Engineer: The binder covers a patch of strands and loops on the DUF4313 domain-containing protein from Agathobacter rectalis, reaching to a nearby helix.

Target: MERKEEVLEYDSSIEGKMEVVIDVSFYRQTKNLRLIMNKKDGEIIWGYGDMTAELGYVLPKYCAYLDVERFPDIEKFVVENGIGVFTGLQKTIGNVIYPMYLFNEMILAKISEDGLAEYENKGCDHFGK

Starting binder: QELPKASPEDLARFKEYMEEFRENYGSFFRSEESFEEFLASLIEFLLELSEDDDELVFYDPNGEEIDLVPPEFAENLKEYIKAIKKEKKKNQ

Predicted structure:
């Protein structure tokens, strides 16, 4: 079965340039947006890690903190590929300052329409609490 | 004793704020509904931050503390969110 993938370039200062594909999901406890980066080496795809950070607070829709501690180049990646924009909001935990980004819904849909739909329909009966 | 209702001036200010925000970020959303849901969720997040004594002081890149929701604007935003939630419940 042939599938469409949005293949992006991640330019790691540690590992050099690589091709990645992103999964769109959400964290079960907060329902916050979760973006998972996977390496693509030809036809082989293997996990690399969450590019988002789960800090335990419910965030605005389509927003997420970026895991700048694990991926020092992740803000550059997000901006260069047009995936999102820095909101101006950030949270400090220890020595790490986690920036909150607003992600482009149209780009997220290109990456994974099904994943975005599941995120958008997560626990939606909780508006009253 | 009664919650203040938004004045015509406050509603005009809120509409200007929404329009400016839409101009800056509107292209990120597939629909007007998606944008309004984002905006409502952002406002709820900011209001929760303003009520949390313990942990949510936000700082700009220069280390200056940010007042994200001025108190006089906050009441209008709370009423806006209530109206959105009431309309969604009514339409289900």
């Amino acid at each position: 079965m042939e599938r469409k993938e949005e293949v992006l370039e991640y330019d790691s200062s540690i590992e050099g340039k690589m091709e990645v594909v992103i999964d769109v999901s959400f964290y079960r406890q907060t329902k916050n947006l979760r973006l998972i980066m996977n390496k693509k080496d030809g036809e082989i795809i293997w996990g690399y890690g969450d590019m988002t950070a789960e800090l335990g607070y419910v965030l605005p829709k389509y927003c997420a903190y970026l895991d700048v501690e694990r991926f020092p180049d992740i803000e550059k990646f997000v901006v260069e590929n047009g995936i999102g924009v820095f909101t101006g909001l950030q949270k400090t935990i220890g020595n790490v300052i986690y920036p909150m980004y607003l992600f482009n819904e149209m780009i997220l849909a290109k990456i994974s329409e099904d994943g975005l739909a599941e995120y958008e329909n997560k626990g939606c009966d909780h508006f009253g609490k | 004793q009664e919650l203040p209702k938004a004045s015509p001036e406050d509603l005009a200010r809120f509409k200007e704020y929404m329009e400016e925000f839409r101009e800056n970020y509107g292209s990120f959303f597939r629909s007007e509904e998606s944008f309004e849901e984002f905006l409502a969720s952002l406002i709820e997040f900011l209001l929760e931050l303003s009520e949390d004594d313990d942990e949510l002081v936000f700082y700009d890149p220069n280390g200056e503390e940010i007042d994200l929701v001025p108190p006089e604007f906050a009441e209008n935003l709370k009423e806006y969110i209530k109206a959105i939630k009431k309309e969604k419940k009514k339409n289900q």

What holds them together?

Analyst: Every structure and outcome here is computed, not measured. Binder phenylalanines cover hydrophobic target residues, including Pro60, Val85 and Leu102, with salt bridges alongside.

Engineer: Binder Tyr25 touches target Val85 and Leu102, Phe29 touches target Tyr62 and Leu102, and Leu46 has no steady partner. How would Tyr25Arg + Phe29Tyr + Leu46Tyr change the interaction?

Analyst: It would weaken sharply, the predictions say. No reliable pose emerges. Charge and extra bulk may suit this hydrophobic patch poorly.

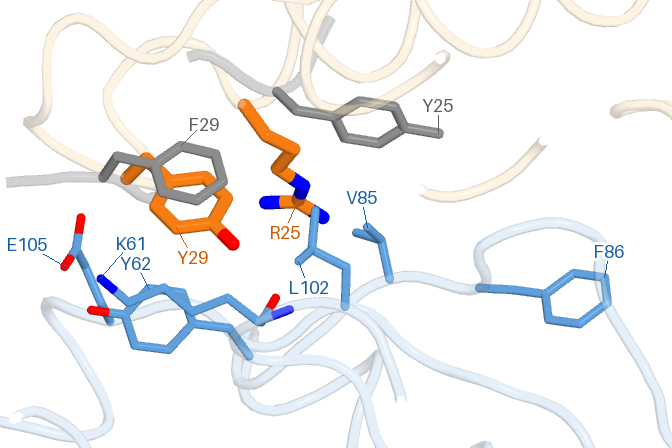
Phe29Tyr and Tyr25Arg near target Tyr62, Val85 and Leu102, with old side chains gray, new ones orange and target residues blue. These views use one predicted model apiece and draw its polar contacts as dashes; the text counts only contacts that most of the models share.

Engineer: At those same positions, which way would Tyr25Gln + Phe29Ser + Leu46Glu move binding?

Analyst: Far downward, most likely. The binder again has no dependable placement, perhaps because these polar replacements remove too much hydrophobic surface.

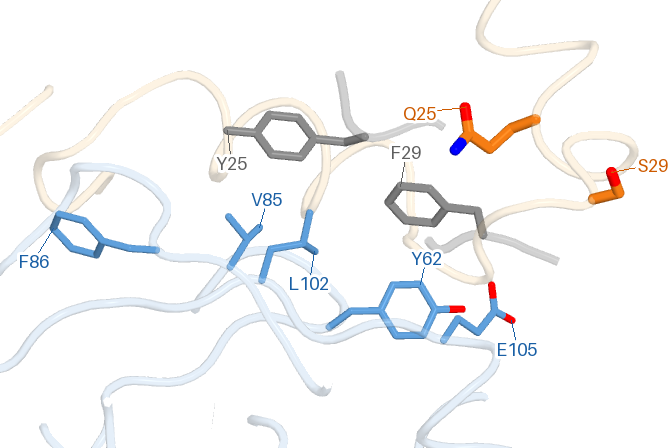
Phe29Ser and Tyr25Gln, laid onto the earlier pose, near target Tyr62, Val85 and Leu102.

Engineer: Binder Arg30 forms salt bridges with target Glu105, Glu113 and Glu120. Ser41 hydrogen-bonds to target Lys61's backbone, and Phe45 touches target Leu59, Pro60 and Met100. Would binding suffer with Arg30Lys + Ser41Ala + Phe45Tyr?

Analyst: Yes, it is predicted to. Tyr45 gains a hydrogen bond to target Tyr65, but Lys30 reaches only Glu105 and Ala41 loses serine's bond. Those losses may outweigh the gain.

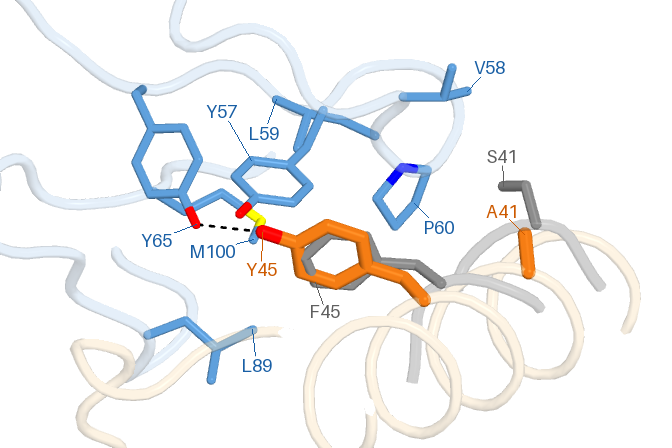
Phe45Tyr and Ser41Ala near target Leu59, Pro60, Tyr65 and Met100.

Engineer: Good or bad for binding: Ser41Ala alone, removing that hydroxyl beside target Lys61?

Analyst: Very bad, as modelled, with no trustworthy pose. The hydrogen bond may anchor the starting binder's second helix.

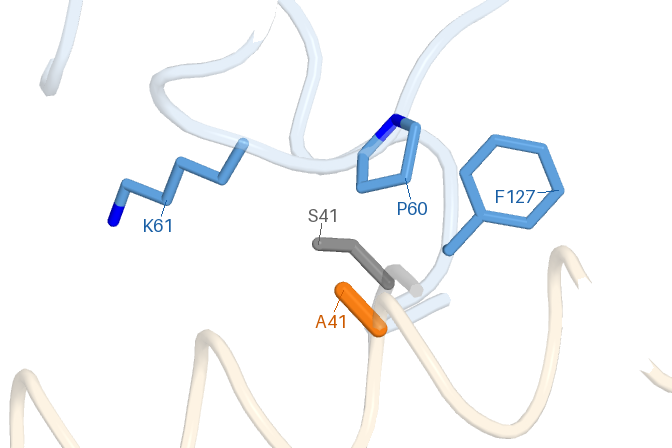
Ser41Ala near target Pro60 and Lys61.

Engineer: Binder Phe28 lies against target Gly84, Val85 and Leu102 through Asn104, and Glu37 pairs with target Lys61. Does Phe28Tyr + Glu37Thr + Leu46Ala outperform the starting design?

Analyst: No, it is predicted to underperform badly, and its placement is uncertain. A crowded hydroxyl, a lost charge or a smaller side chain could each contribute.

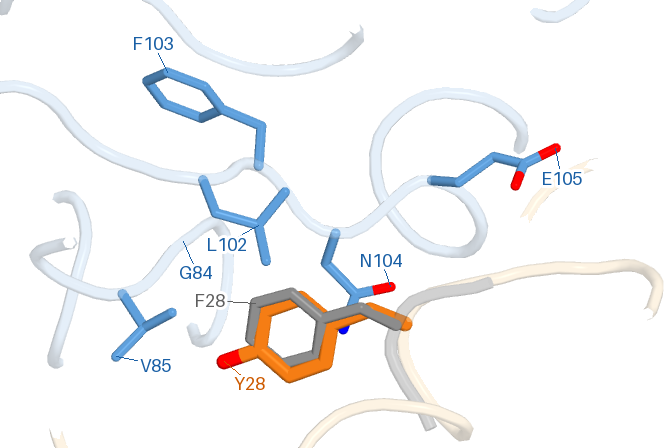
Phe28Tyr near target Gly84, Val85, Leu102 and Asn104.

Engineer: Binder Glu55 grazes target Lys91. Is it correct that Tyr25Asn + Arg30Lys + Glu55Gly, also changing the Val85 and Glu105 contacts, outperforms the start?

Analyst: No, predicted binding falls. Asn25 keeps target Val85 but loses Leu102, Lys30 forms no salt bridge, and Gly55 only skims the target. Lysine probably cannot replace arginine's broad charged tip.

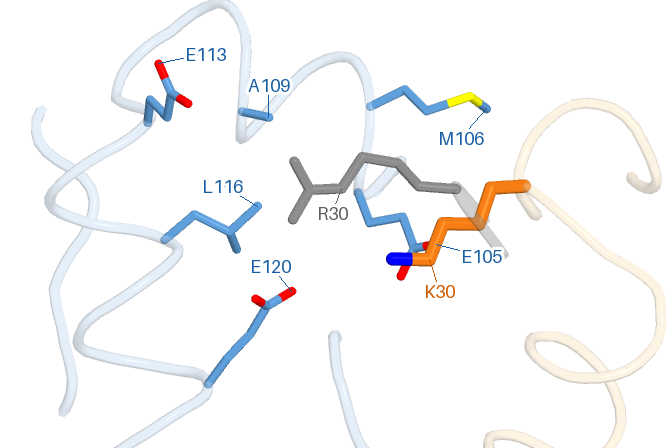
Arg30Lys near target Glu105, Glu113 and Glu120.

Engineer: Binder Leu49 has no steady partner, while Phe45 sits on target Pro60 and Glu55 near Lys91. How would Phe45Tyr + Leu49His + Glu55Gly change the interaction?

Analyst: It is predicted to strengthen it, making this the current lead. Tyr45 hydrogen-bonds to target Tyr65 and adds Leu89, His49 meets target Tyr57, and Gly55 brushes target Gln90. Both rings plausibly extend the interface, this time with binder Arg30 and Ser41 intact, though no swap is isolated.

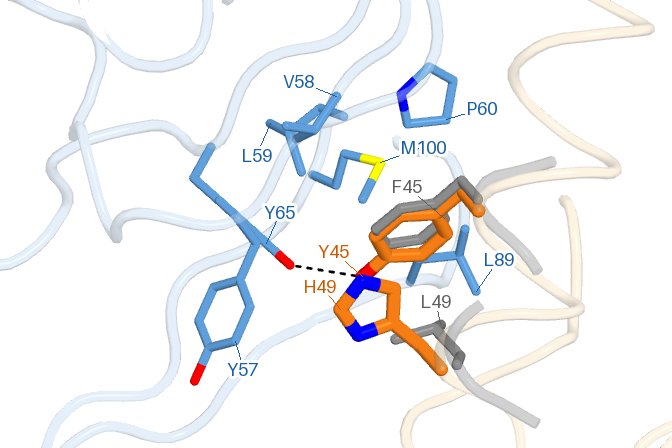
Phe45Tyr and Leu49His near target Tyr57, Tyr65 and Leu89.

Engineer: Binder Tyr25, Leu46 and Tyr59 now touch target Val85, Leu89 and Gly88, respectively. Where would Tyr25Phe + Leu46Ile + Tyr59Phe take binding?

Analyst: Downward, in the predictions. Phe25 keeps Val85, while Ile46 hardly reaches Leu89. Phe59 and nearby binder residues gain backbone hydrogen bonds to the target, so the contacts don't readily explain the decline.

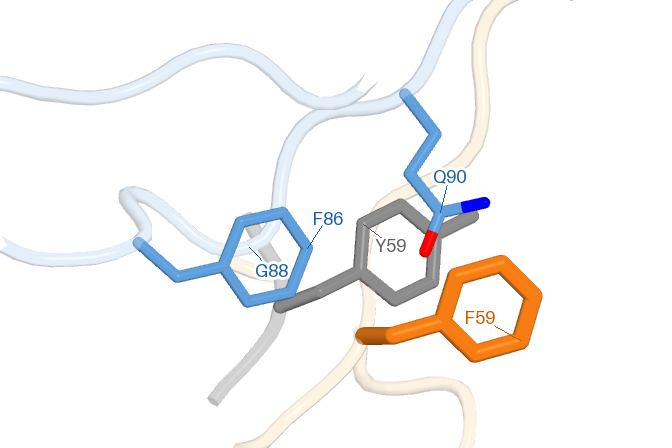
Tyr59Phe near target Gly88 and Gln90, with the old binder laid onto the new pose.

Engineer: In the current lead, binder Ser41 still touches target Pro60 and bonds to Lys61. Would binding suffer with Ser41Ala here?

Analyst: Yes, it is expected to. Ala41 keeps Pro60, but the binder shifts, and its Phe28 and Arg30 lose hydrogen bonds to target Glu105. Serine's bond apparently helps position it.

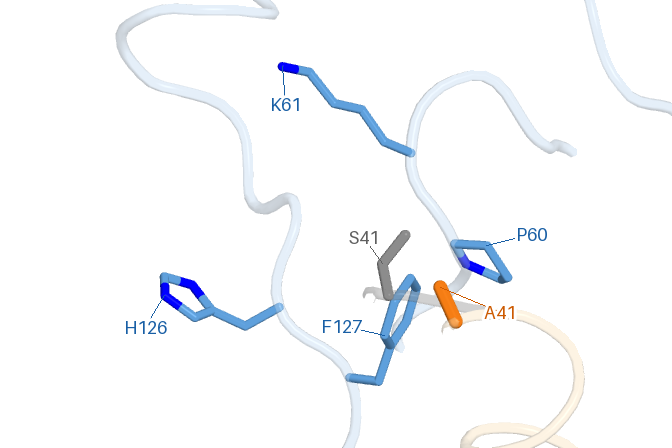
Ser41Ala near target Pro60, Lys61 and Phe127.

Engineer: Good or bad: Arg30Pro, in the binder loop facing the target's glutamates?

Analyst: Very bad for predicted binding. Pro30 has no steady contact, the pose moves, and binder Phe28 loses its backbone bond to target Glu105. Proline lacks both the charge and the backbone NH, and may distort the loop.

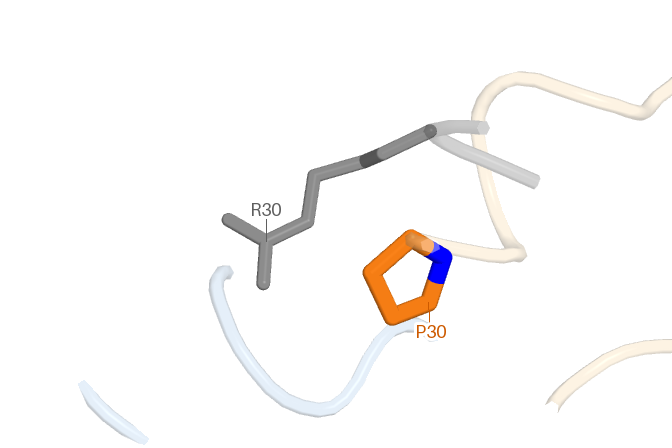
Arg30Pro, with the old binder laid onto the new pose and no target residue close enough to draw.

Engineer: Binder Ser27 grazes target Asn104 and Met106, Ser34 hydrogen-bonds to target Glu105, and Asp54 pairs with target Lys91. Does Ser27Gly + Ser34Arg + Asp54Leu beat the current lead?

Analyst: No, it underperforms in the predictions. Gly27 changes little. Arg34 bonds with target Glu105 and Tyr62 but approaches the positive Lys61, and Leu54 loses the salt bridge. Repulsion and the lost pairing may both matter.

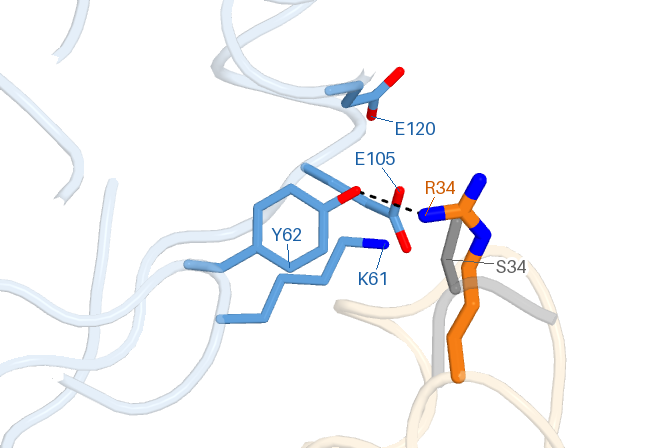
Ser34Arg near target Lys61, Tyr62 and Glu105.

Engineer: Is it correct that Arg30Lys + Ser41Ala + Asp54Pro, changing the partners of target Glu105, Lys61 and Lys91, outperforms the current lead?

Analyst: No, modelled binding is weaker. Lys30 keeps only Glu105, Ala41 touches target Pro60 and Phe127 without a hydrogen bond, and Pro54 has no steady partner. The binder shifts, plausibly because several polar anchors weaken together.

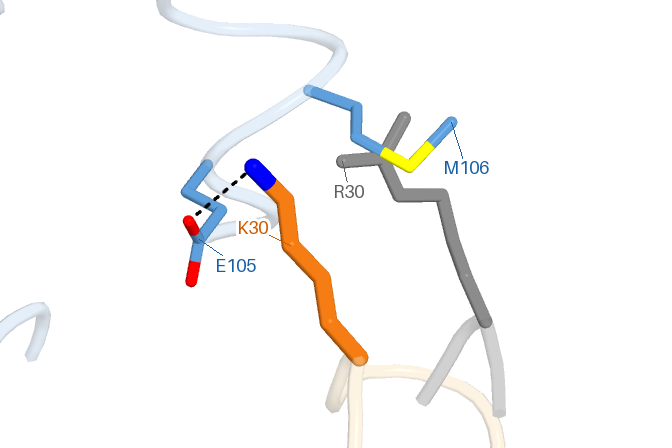
Arg30Lys near target Glu105 and Met106, with the old binder laid onto the new pose.

Engineer: Binder Tyr25 touches target Val85, Tyr59 touches target Gly88, and Ala40 has no steady contact. What would Tyr25His + Ala40Ile + Tyr59Phe do?

Analyst: It would strengthen predicted binding, so it becomes the current lead. His25 keeps Val85, and Ile40 gains no partner. Phe59 bonds to Gly88 through its backbone and rests on target Gln90, while binder Tyr17 bonds to target Thr87. Phe59 made the same contacts in a weaker variant, so they alone cannot explain the gain.

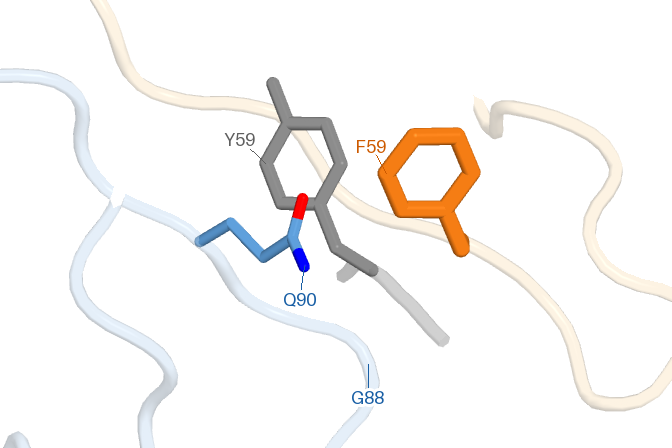
Tyr59Phe near target Gly88 and Gln90, with the old binder laid onto the new pose.

Engineer: Binder Glu37 forms a salt bridge with target Lys61. Which way would Glu37Lys move binding?

Analyst: Downward, most likely. Lys37 scarcely contacts Lys61, and the predicted loss fits replacing opposite charges with like ones.

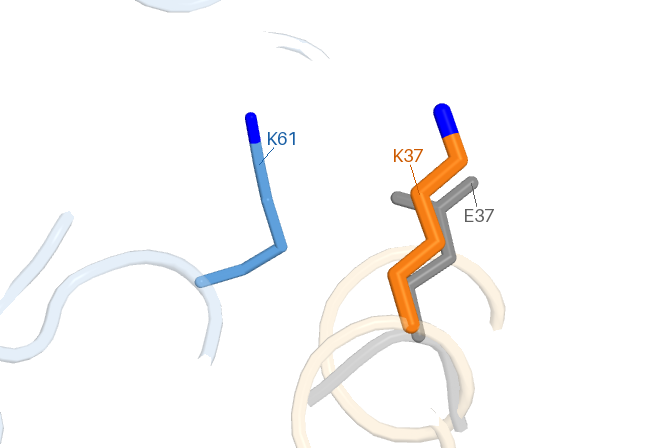
Glu37Lys near target Lys61.

Engineer: Binder Leu68 sits in a loop without steady target contact. Would binding suffer with Leu68Ile?

Analyst: No, it is predicted to improve, and the swap joins the current lead. Ile68 also lacks a partner, though binder Tyr17 now nestles against target Thr87. Any effect is presumably indirect.

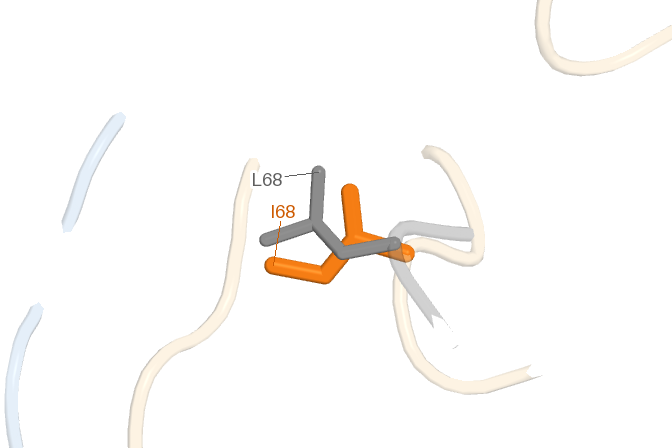
Leu68Ile, with no target residue close enough to draw.

Engineer: Besides Tyr17 on Thr87, binder Ser41 touches target Pro60 and Leu46 touches target Leu89. Good or bad: Tyr17Ala + Ser41Ala + Leu46Ile?

Analyst: Good, as computed, and all three are kept. Ala17 leaves Thr87, which binder Phe38 now reaches. Ala41 and Ile46 retain their partners, and binder Phe28 gains target Ile83 and Phe103. Ser41 had already lost its Lys61 bond in the preceding lead, which may explain why alanine is now tolerated. No single swap earns the credit.

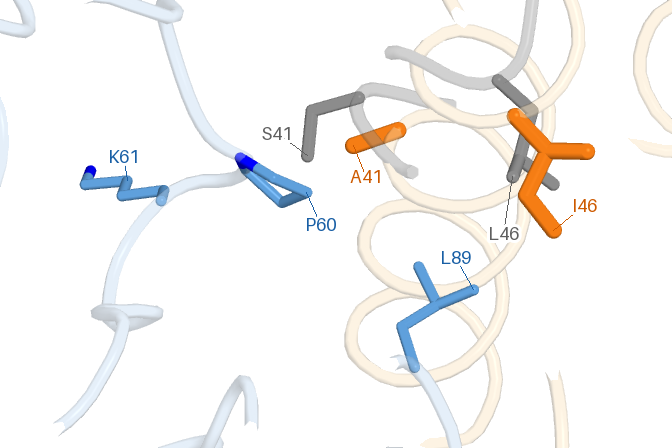
Ser41Ala and Leu46Ile near target Pro60, Lys61 and Leu89.

Engineer: Which design is best overall?

Analyst: That last variant, with a confident modelled interface and far better predicted binding than the start.

Final binder: QELPKASPEDLARFKEAMEEFRENHGSFFRSEESFEEFLIALIEYILEHSEDDDGLVFFDPNGEEIDIVPPEFAENLKEYIKAIKKEKKKNQ

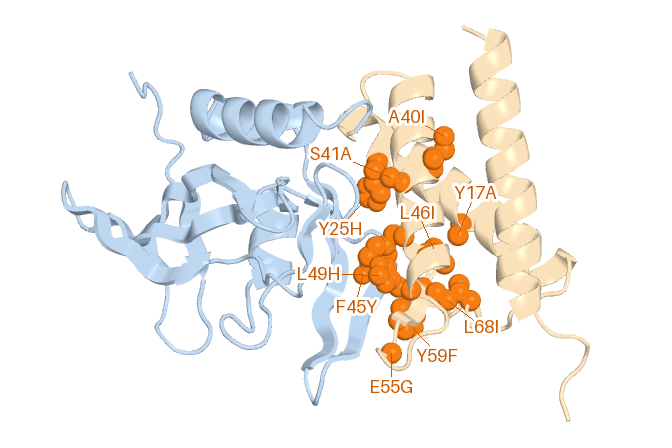
The whole final complex, with the target pale blue, the binder pale orange and side chains that differ from the start as orange spheres.

Engineer: What does this target want from a binder?

Analyst: The predictions favor phenylalanines at binder 21, 28, 29 and 38 around target Val85 and Leu102, and hydrophobic residues at 42, 46, 56 and 58 against target Leu89. The best design also sets Tyr45 against target Tyr65 and His49 against target Tyr57, while binder 55, 57 and 59 pair through their backbones with target Thr92, Gln90 and Gly88.

They also favor arginine at binder 30, facing target Glu105, and glutamate at 37, near target Lys61. Binder 41 stays small beside target Pro60, preferably serine wherever it bonds to Lys61. They disfavor proline at 30, positive charge near Lys61, and making binder 25, 29 and 46 polar together.